The target was an acetyltransferase from Catenibacterium: MNDTKSDMISGELYQPFSKELYNDRLYCKSLCHELNNLSPLKRDDINLILDKLLNEWNEAFIEQPFHCTYGYNISLGKNFYSKDNLFIDDSGIVSISDNVTIGYNVTILTSVTPTSSQDRAKGLESTLPVRIYEGVCIGSNTVIYPGVKINRESIIELGSVVKDDIPPFVIAGGNPCRVISAIDDKDLMRK

The starting minibinder was: MRRRTRGERREDERRQEELFPRIRELAEWAYAYFQPLAPEDERALDDFKRRLENAPDKSLEAFMRFYEELLRIIERLEDRAAQ

This is the structural model for those sequences.
């Protein structure tokens, strides 16, 4: 292992309890704490914290509270909107494209527990990235597993557990999350 | 019910034609994602693509028939992958 941060985001086995990564998580927690104690009316102050916290964002509106693991592995496209209690474990890369909307109490995970008991005893972990494409809508109380891609303009029903990739242009739901219906023809015709 | 203008008809036709590429995109995604495909599933997706590309009717009704058919194919692929 030559570079712990490089190993973390590439999906290699890495040590999350290195001093560097531990301090990064403490810093992220301090920014989230500061963010979550600001009045929602103080948009400029909230935006300044997002600049320190996230890798990239553009015209995002994130309802409080918000939490993440590192912050610097999160990239948000234009017009991102999320409701209260979004958690993003960005130990792996989380990439979210334009015009994504997220409901209440959604959890996005990237950490993978090794199946080797020896690796677990050493505290080693790996990651799989999550990608959410343009125009996706994620219903409240959804859990998104490591390595999942949710393809463009799909709708995830509330309460879903997304363990596998979701095709574009569908309504999907359940545990495990599966295609359940077509999007209404009127909605498909809108731009 | 009011009469539609020429501009409104052209806009509607353009929007309807935009919908068929979305079905094609979904079919191509399914073909790539569910590899390796059983021979019957590969034939089903190939036949679907051929019929979609050769469809003479570009109406919204025709689009919805193709879209719903493709979703049933995808549901079957999801079921097979879960086994």
């Amino acid at each position: 292992m030559n570079d712990t941060k490089s190993d973390m985001i590439s999906g290699e086995l890495y040590q999350p309890f290195s001093k560097e990564l531990y301090n990064d998580r403490l810093y992220c927690k301090s920014l989230c704490h500061e963010l979550n104690n600001l009045s929602p009316l103080k948009r400029d102050d909230i935006n300044l914290i997002l600049d320190k916290l996230l890798n990239e964002w553009n015209e995002a509106f994130i309802e409080q509270p918000f939490h993440c693991t590192y912050g610097y592995n999160i990239s948000l496209g234009k017009n991102f909107y999320s409701k209260d209690n979004l958690f993003i474990d960005d130990s792996g890369i989380v990439s979210i494209s334009d015009n994504v909307t997220i409901g209440y109490n959604v959890t996005i995970l990237t950490s993978v527990t090794p199946t080797s008991s020896q690796d677990r005893a050493k505290g080693l972990e790996s990651t799989l990235p999550v990608r959410i494409y343009e125009g996706v809508c994620i219903g409240s109380n959804t859990v998104i597993y490591p390595g999942v891609k949710i393809n463009r303009e799909s709708i995830i029903e509330l309460g879903s557990v997304v363990k596998d990739d979701i095709p574009p242009f569908v309504i999907a739901g359940g545990n495990p999350c599966r295609v359940i219906s077509a999007i209404d023809d009127k909605d498909l015709m809108r731009k | 019910m009011r009469r539609r203008t020429r501009g409104e008809r052209r806009e509607d036709e353009r929007r309807q034609e935009e919908l068929f590429p979305r079905i094609r995109e979904l079919a191509e995604w399914a073909y790539a994602y569910f590899q390796p495909l059983a021979p019957e599933d590969e034939r089903a997706l190939d036949d679907f693509k051929r019929r979609l590309e050769n469809a003479p009717d570009k109406s919204l009704e025709a689009f919805m028939r193709f879209y719903e058919e493709l979703l049933r194919i995808i549901e079957r692929l999801e079921d097979r992958a879960a086994q």

Every structure and binding effect described here was predicted by computation; none was measured.

## Step 1: Y33G

From what the model said, Y33G likely diminished binding. Tyr33, on the binder's first helix, had rested against the target's Asp165 and hydrogen-bonded to its backbone. Glycine left no side chain for either job, and the variant could not be placed reliably on the target. The starting design remained the template, meaning the best design so far.

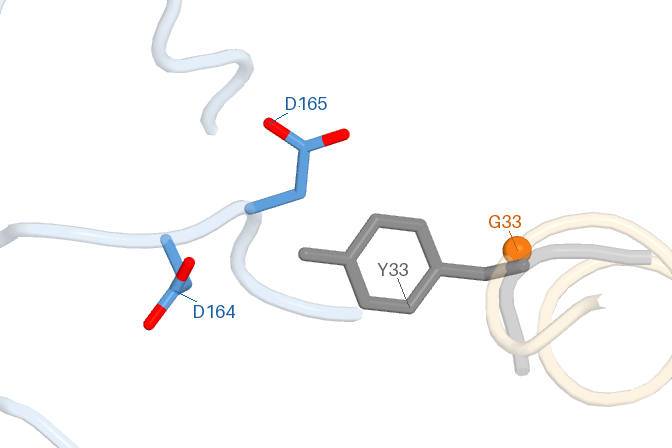
Y33G beside the target's Asp164 and Asp165, with the old side chain in gray, the new residue in orange and target residues in blue. The close-ups each come from a single predicted structure, whose polar contacts are dashed; the text follows the consensus of the predictions, so the two can differ.

## Step 2: R22K

Applied to the template, R22K was predicted to favor binding strongly. On the first helix, Arg22 had formed a salt bridge with the target's Glu153 and leaned on Phe169. Lysine kept both contacts and added a hydrogen bond to the backbone of target Leu188, while binder Glu18 gained one to the backbone of target Arg190. Perhaps the slimmer charged group let the helix settle closer. This variant became the template.

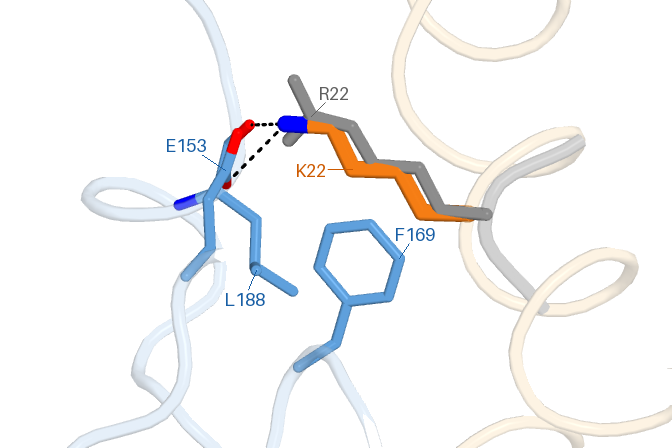
R22K with the target's Glu153, Phe169 and Leu188.

## Step 3: E78P

In the E78P variant, predicted binding was far weaker than in the template. Glu78, on the binder's third helix, had lain against target Arg178 and Val179, pairing with the arginine's charge and hydrogen-bonding to the valine's backbone. With proline, no dependable bound arrangement emerged. Losing the carboxylate probably mattered, and proline may also have distorted the helix.

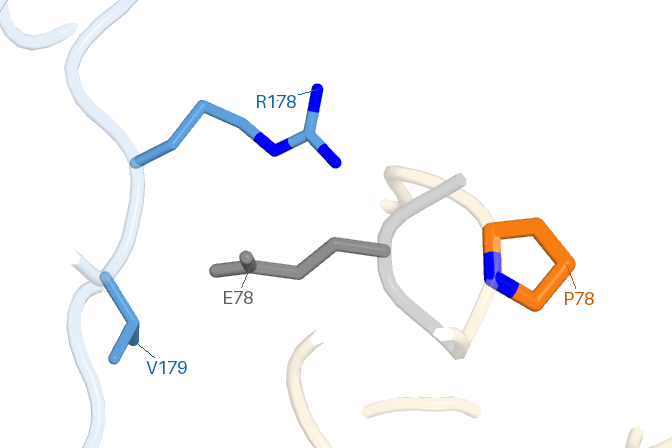
E78P, overlaid on the template's pose, near target Arg178 and Val179.

## Step 4: Y33K

According to the model, Y33K likely diminished binding a great deal. Lysine kept the tyrosine's contact with target Asp165 and even formed salt bridges with Asp164 and Asp165. Elsewhere, however, binder Glu18 lost its hydrogen bond to target Arg190, and binder Leu26 and Glu78 lost their packing against target Val170 and Arg178, respectively. The new charge pairs apparently could not make up for a poorer overall fit.

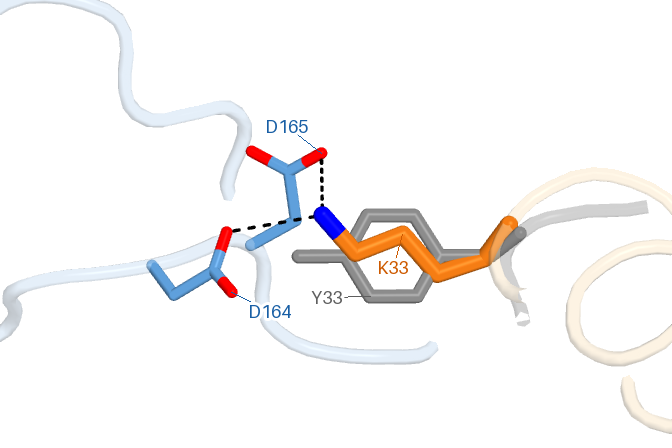
Y33K next to the target's Asp164 and Asp165.

## Step 5: M64K and L71I

Applied together, M64K and L71I favored binding in the prediction. Both sat on the third helix. Where Met64 had simply touched target Asp185, lysine formed a salt bridge. Where Leu71 had met target Ala182, isoleucine, which branches nearer the backbone, also reached Val179 and Ser181 along that strand.

Binder Phe63 lost contact with target Leu188, and binder Glu78 lost its salt bridge to target Arg178. Neither mutation was tested alone, so the gain belonged to the pair, and both entered the template.

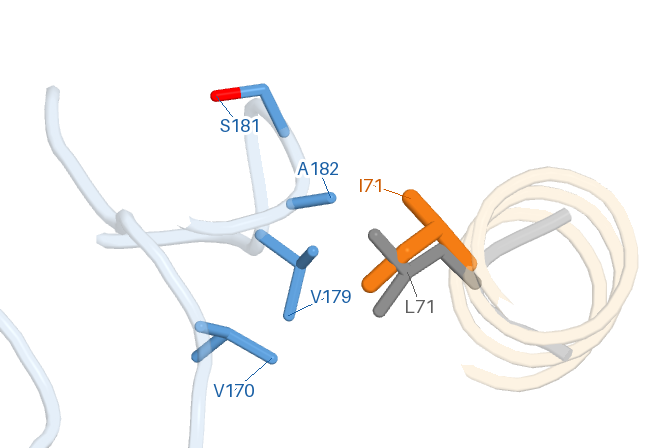
L71I among the target's Val170, Val179, Ser181 and Ala182.

## Step 6: E78S

With E78S, the modelled hold on the target was much weaker than the template's. Even without its salt bridge, binder Glu78 had pressed against target Arg178 and Val179 and bonded to the Val179 backbone. Serine only grazed Arg178 and was presumably too short to do more. A new salt bridge from binder Arg15 to target Asp185 did not compensate.

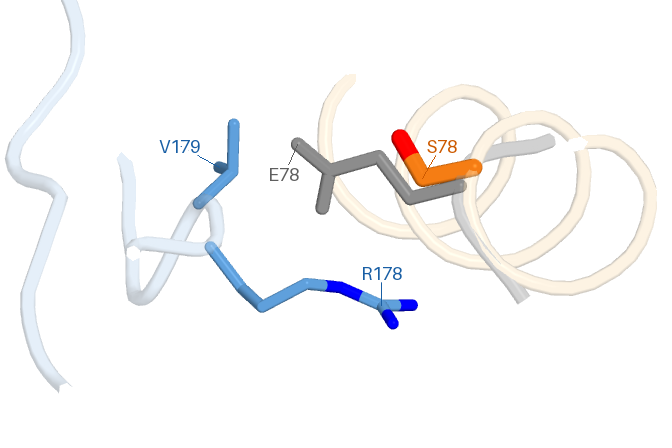
E78S beside the target's Arg178 and Val179.

## Step 7: L19Y

The model suggested that L19Y likely reduced binding. Leu19, on the first helix, had nestled against the target's hydrophobic Leu188 and Met189. The larger, more polar tyrosine seemed a poor match for that spot, and merely brushed target Ile183 and Asp185. Binder Tyr67 also lost its hydrogen bond to the Ile183 backbone, although binder Glu78 regained its salt bridge with target Arg178.

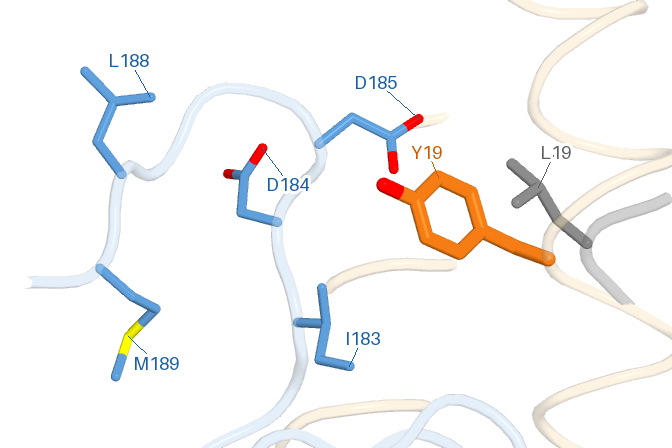
L19Y with target Ile183, Asp184, Asp185, Leu188 and Met189.

## Step 8: E25K and L26K

Introduced into the template, E25K and L26K were predicted to disfavor binding heavily. On the first helix, Glu25 had paired with target Arg152 and touched Phe169, while Leu26 had covered target Pro167, Pro168 and Val170. The variant found no convincing position on the target. One lysine plausibly faced a like charge and the other a nonpolar patch, but their effects could not be separated.

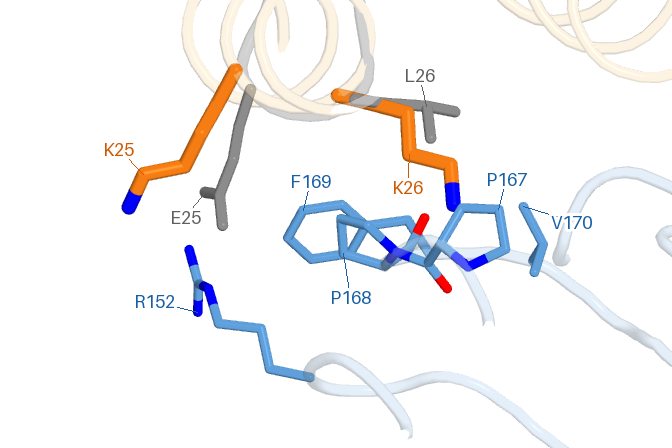
E25K and L26K, overlaid on the template's pose, with target Arg152, Pro167, Pro168, Phe169 and Val170.

## Step 9: E68F

In the E68F variant, computed binding was weaker than in the template. Glu68, on the third helix, had made no lasting contact with the target. Phenylalanine reached target Ala182, but binder Ile71 lost its contact with target Ser181. The ring may have crowded a stretch that its neighbor already fitted well.

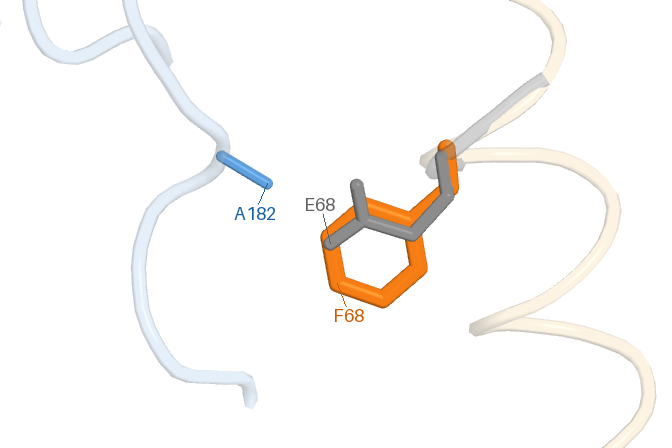
E68F near the target's Ala182.

## Step 10: W29L and F63A

By the model's account, W29L with F63A likely cut binding sharply. On the first helix, Trp29 had spread across target Asn151, Ile166, Pro167 and Pro168; on the third, Phe63 had touched target Asp185. Without these rings, the binder's placement became uncertain. Aromatic faces often sit well against prolines, which made the tryptophan a plausible contributor, but this step did not isolate it.

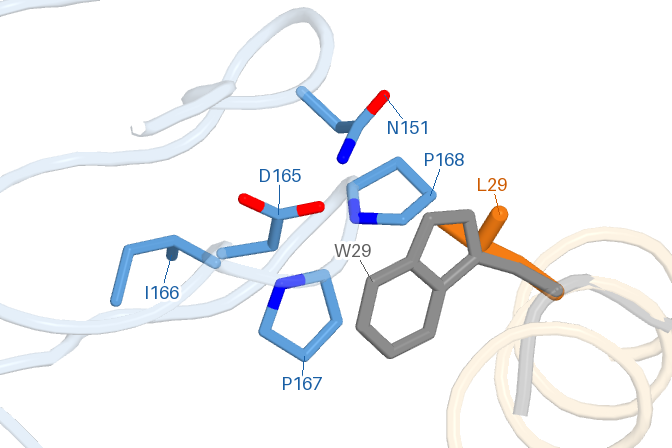
W29L, overlaid on the template's pose, with target Asn151, Asp165, Ile166, Pro167 and Pro168.

## Step 11: E75Q

Applied to the template, E75Q was expected to favor binding. Glu75, on the third helix, had only skimmed target Val179 and Ile180. Glutamine hydrogen-bonded to the backbone of both and settled against Val179. Its amide can donate hydrogen bonds as well as accept them, which probably suited the strand better than a carboxylate did. The mutation was carried forward.

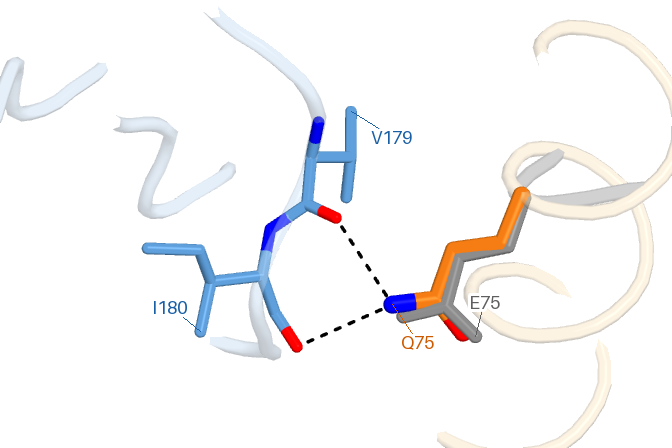
E75Q alongside the target's Val179 and Ile180.

## Step 12: E78V

For the E78V variant, predicted affinity fell far below the new template's. Valine still touched target Arg178, but gave up the glutamate's packing and backbone hydrogen bond at Val179. Binder Arg14 and Glu18 also lost their hydrogen bonds to the backbone of target Arg190, and Glu18 its salt bridge to that residue. A short nonpolar group apparently could not replace a long polar one.

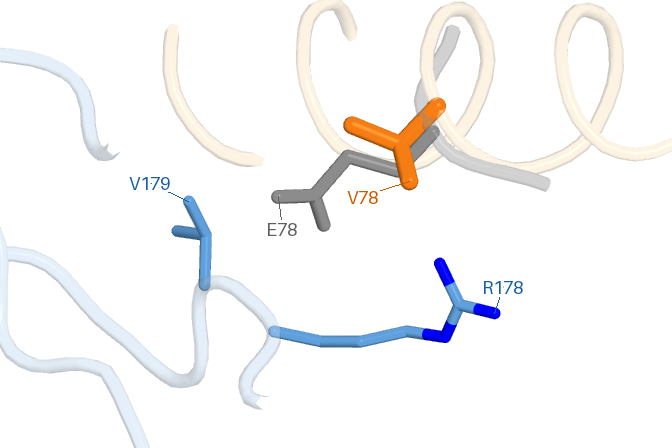
E78V with the target's Arg178 and Val179.

## Step 13: L26F

From the model's results, L26F likely diminished binding severely. Phenylalanine met the same target residues as leucine: Pro167, Pro168 and Val170. Farther away, the bonds from binder Arg14 and Glu18 to target Arg190 disappeared, while Glu18 touched target Lys191 and binder Lys22 bonded to the Arg190 backbone. The local contacts did not explain so large a loss, though the extra bulk may have shifted the helix.

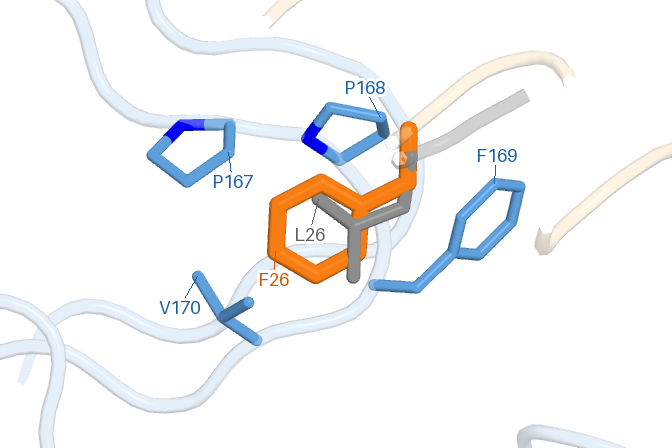
L26F with target Pro167, Pro168, Phe169 and Val170.

## Step 14: E78R

Placed in the template, E78R strongly disfavored binding in the calculation. The glutamate's contacts with target Arg178 and Val179 gave way to a positive charge close to Arg178, and binder Arg14 and Glu18 again lost their bonds to target Arg190. Repulsion probably contributed, but uncharged replacements had also fared badly, which pointed to the lost Val179 contacts as a shared cause.

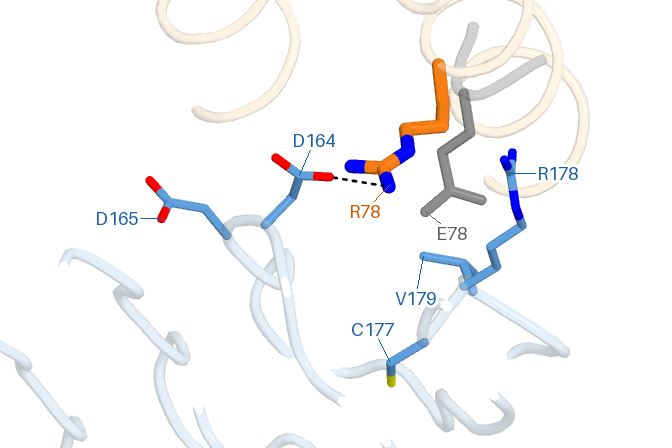
E78R with target Asp164, Asp165, Cys177, Arg178 and Val179.

## Step 15: K22M and Y67W

In the variant carrying K22M and Y67W, modelled binding was far weaker than in the template. Methionine stayed against target Phe169 and Leu188 but lacked the lysine's salt bridge to Glu153 and hydrogen bond to the Leu188 backbone.

On the third helix, tryptophan kept the tyrosine's contacts with target Ala182, Ile183 and Leu188, but touched Phe169 without bonding to its backbone. The binder's bonds to target Arg190 went too. Packing seemingly could not substitute for the polar contacts, though each mutation's share was unresolved.

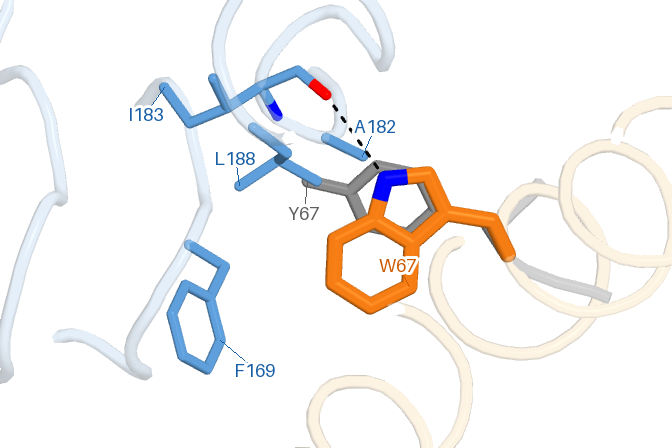
Y67W among target Phe169, Ala182, Ile183 and Leu188.

## Step 16: K22M and E25D

The model indicated that K22M with E25D likely diminished binding. Methionine again kept the packing while losing the polar links to target Glu153 and Leu188. The shorter aspartate preserved the salt bridge with target Arg152 but no longer touched Phe169, and the bonds to target Arg190 were lost. The drop was milder than in the previous step, hinting that Y67W was the costlier partner for K22M.

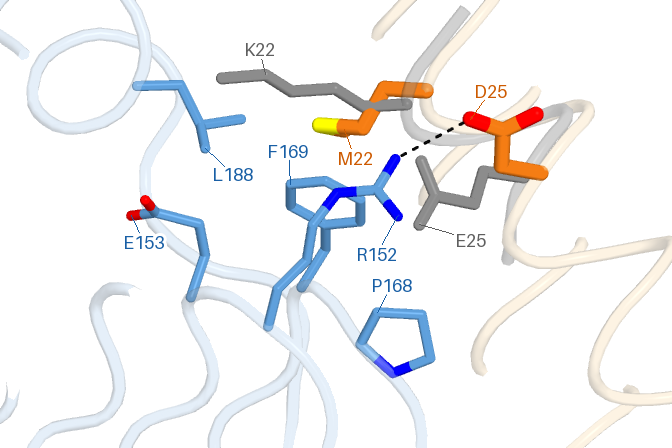
K22M and E25D with target Arg152, Glu153, Pro168, Phe169 and Leu188.

## Step 17: Y33H and Y67W

Applied to the template, Y33H and Y67W were predicted to disfavor binding greatly. Histidine still touched target Asp165 but lost the tyrosine's hydrogen bond to its backbone. Tryptophan lay against target Phe169, Ala182 and Leu188, without the backbone bonds to Phe169 and Ile183. Binder Glu25 gained contact with target Pro168, while the bonds to target Arg190 vanished. Both mutations removed a tyrosine hydroxyl, a plausible joint cause.

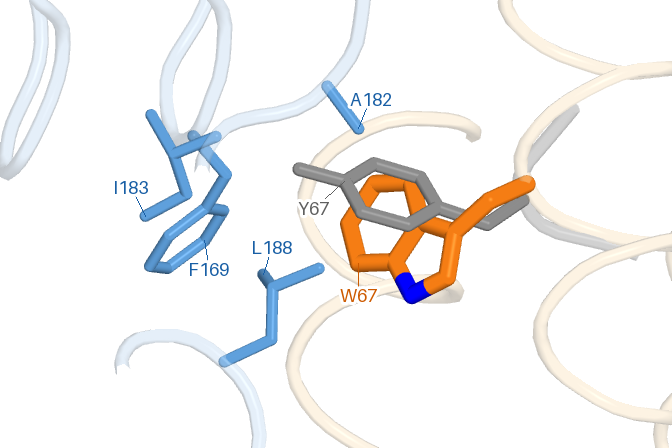
Y67W beside target Phe169, Ala182, Ile183 and Leu188.

## What the target wanted

The best design in the series carried R22K, M64K, L71I and E75Q. It was predicted to bind far better than the start, with a confidently modelled interface.

Its sequence was: MRRRTRGERREDERRQEELFPKIRELAEWAYAYFQPLAPEDERALDDFKRRLENAPDKSLEAFKRFYEELIRIIQRLEDRAAQ

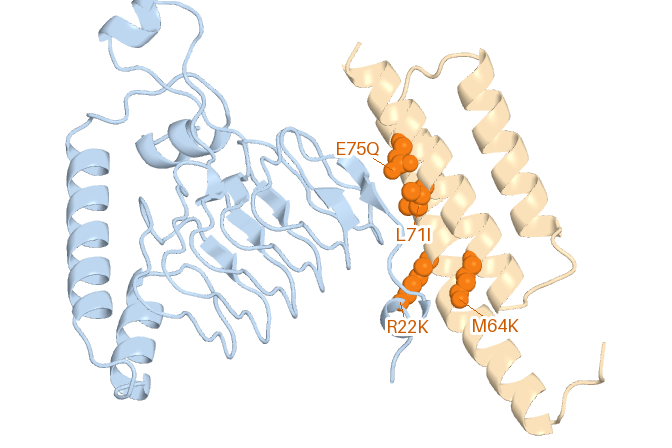
The final complex, with the target in pale blue, the binder in pale orange and side chains that differ from the start as orange spheres.

On the binder's first helix, the predictions favored leucine at 19 and 26 against the target's nonpolar patches, lysine at 22 to reach both target Glu153 and the Leu188 backbone, and tyrosine at 33 beside target Asp165. Paired mutations also supported keeping Glu25 opposite target Arg152, and Trp29 over target Pro167 and Pro168.

On the third helix, they favored side chains that could hydrogen-bond to the target's backbone: glutamine at 75, glutamate at 78 and, judging from paired mutations, tyrosine at 67. Lysine at 64, facing target Asp185, and isoleucine at 71, along the target strand, were favored together.

They argued against larger rings at binder positions 19 and 26, phenylalanine at 68, glycine or lysine at 33, and every replacement tried for Glu78. Many weaker variants also lost their bonds to target Arg190, even when the mutation lay far away, so a new local contact was worth judging against what it cost elsewhere.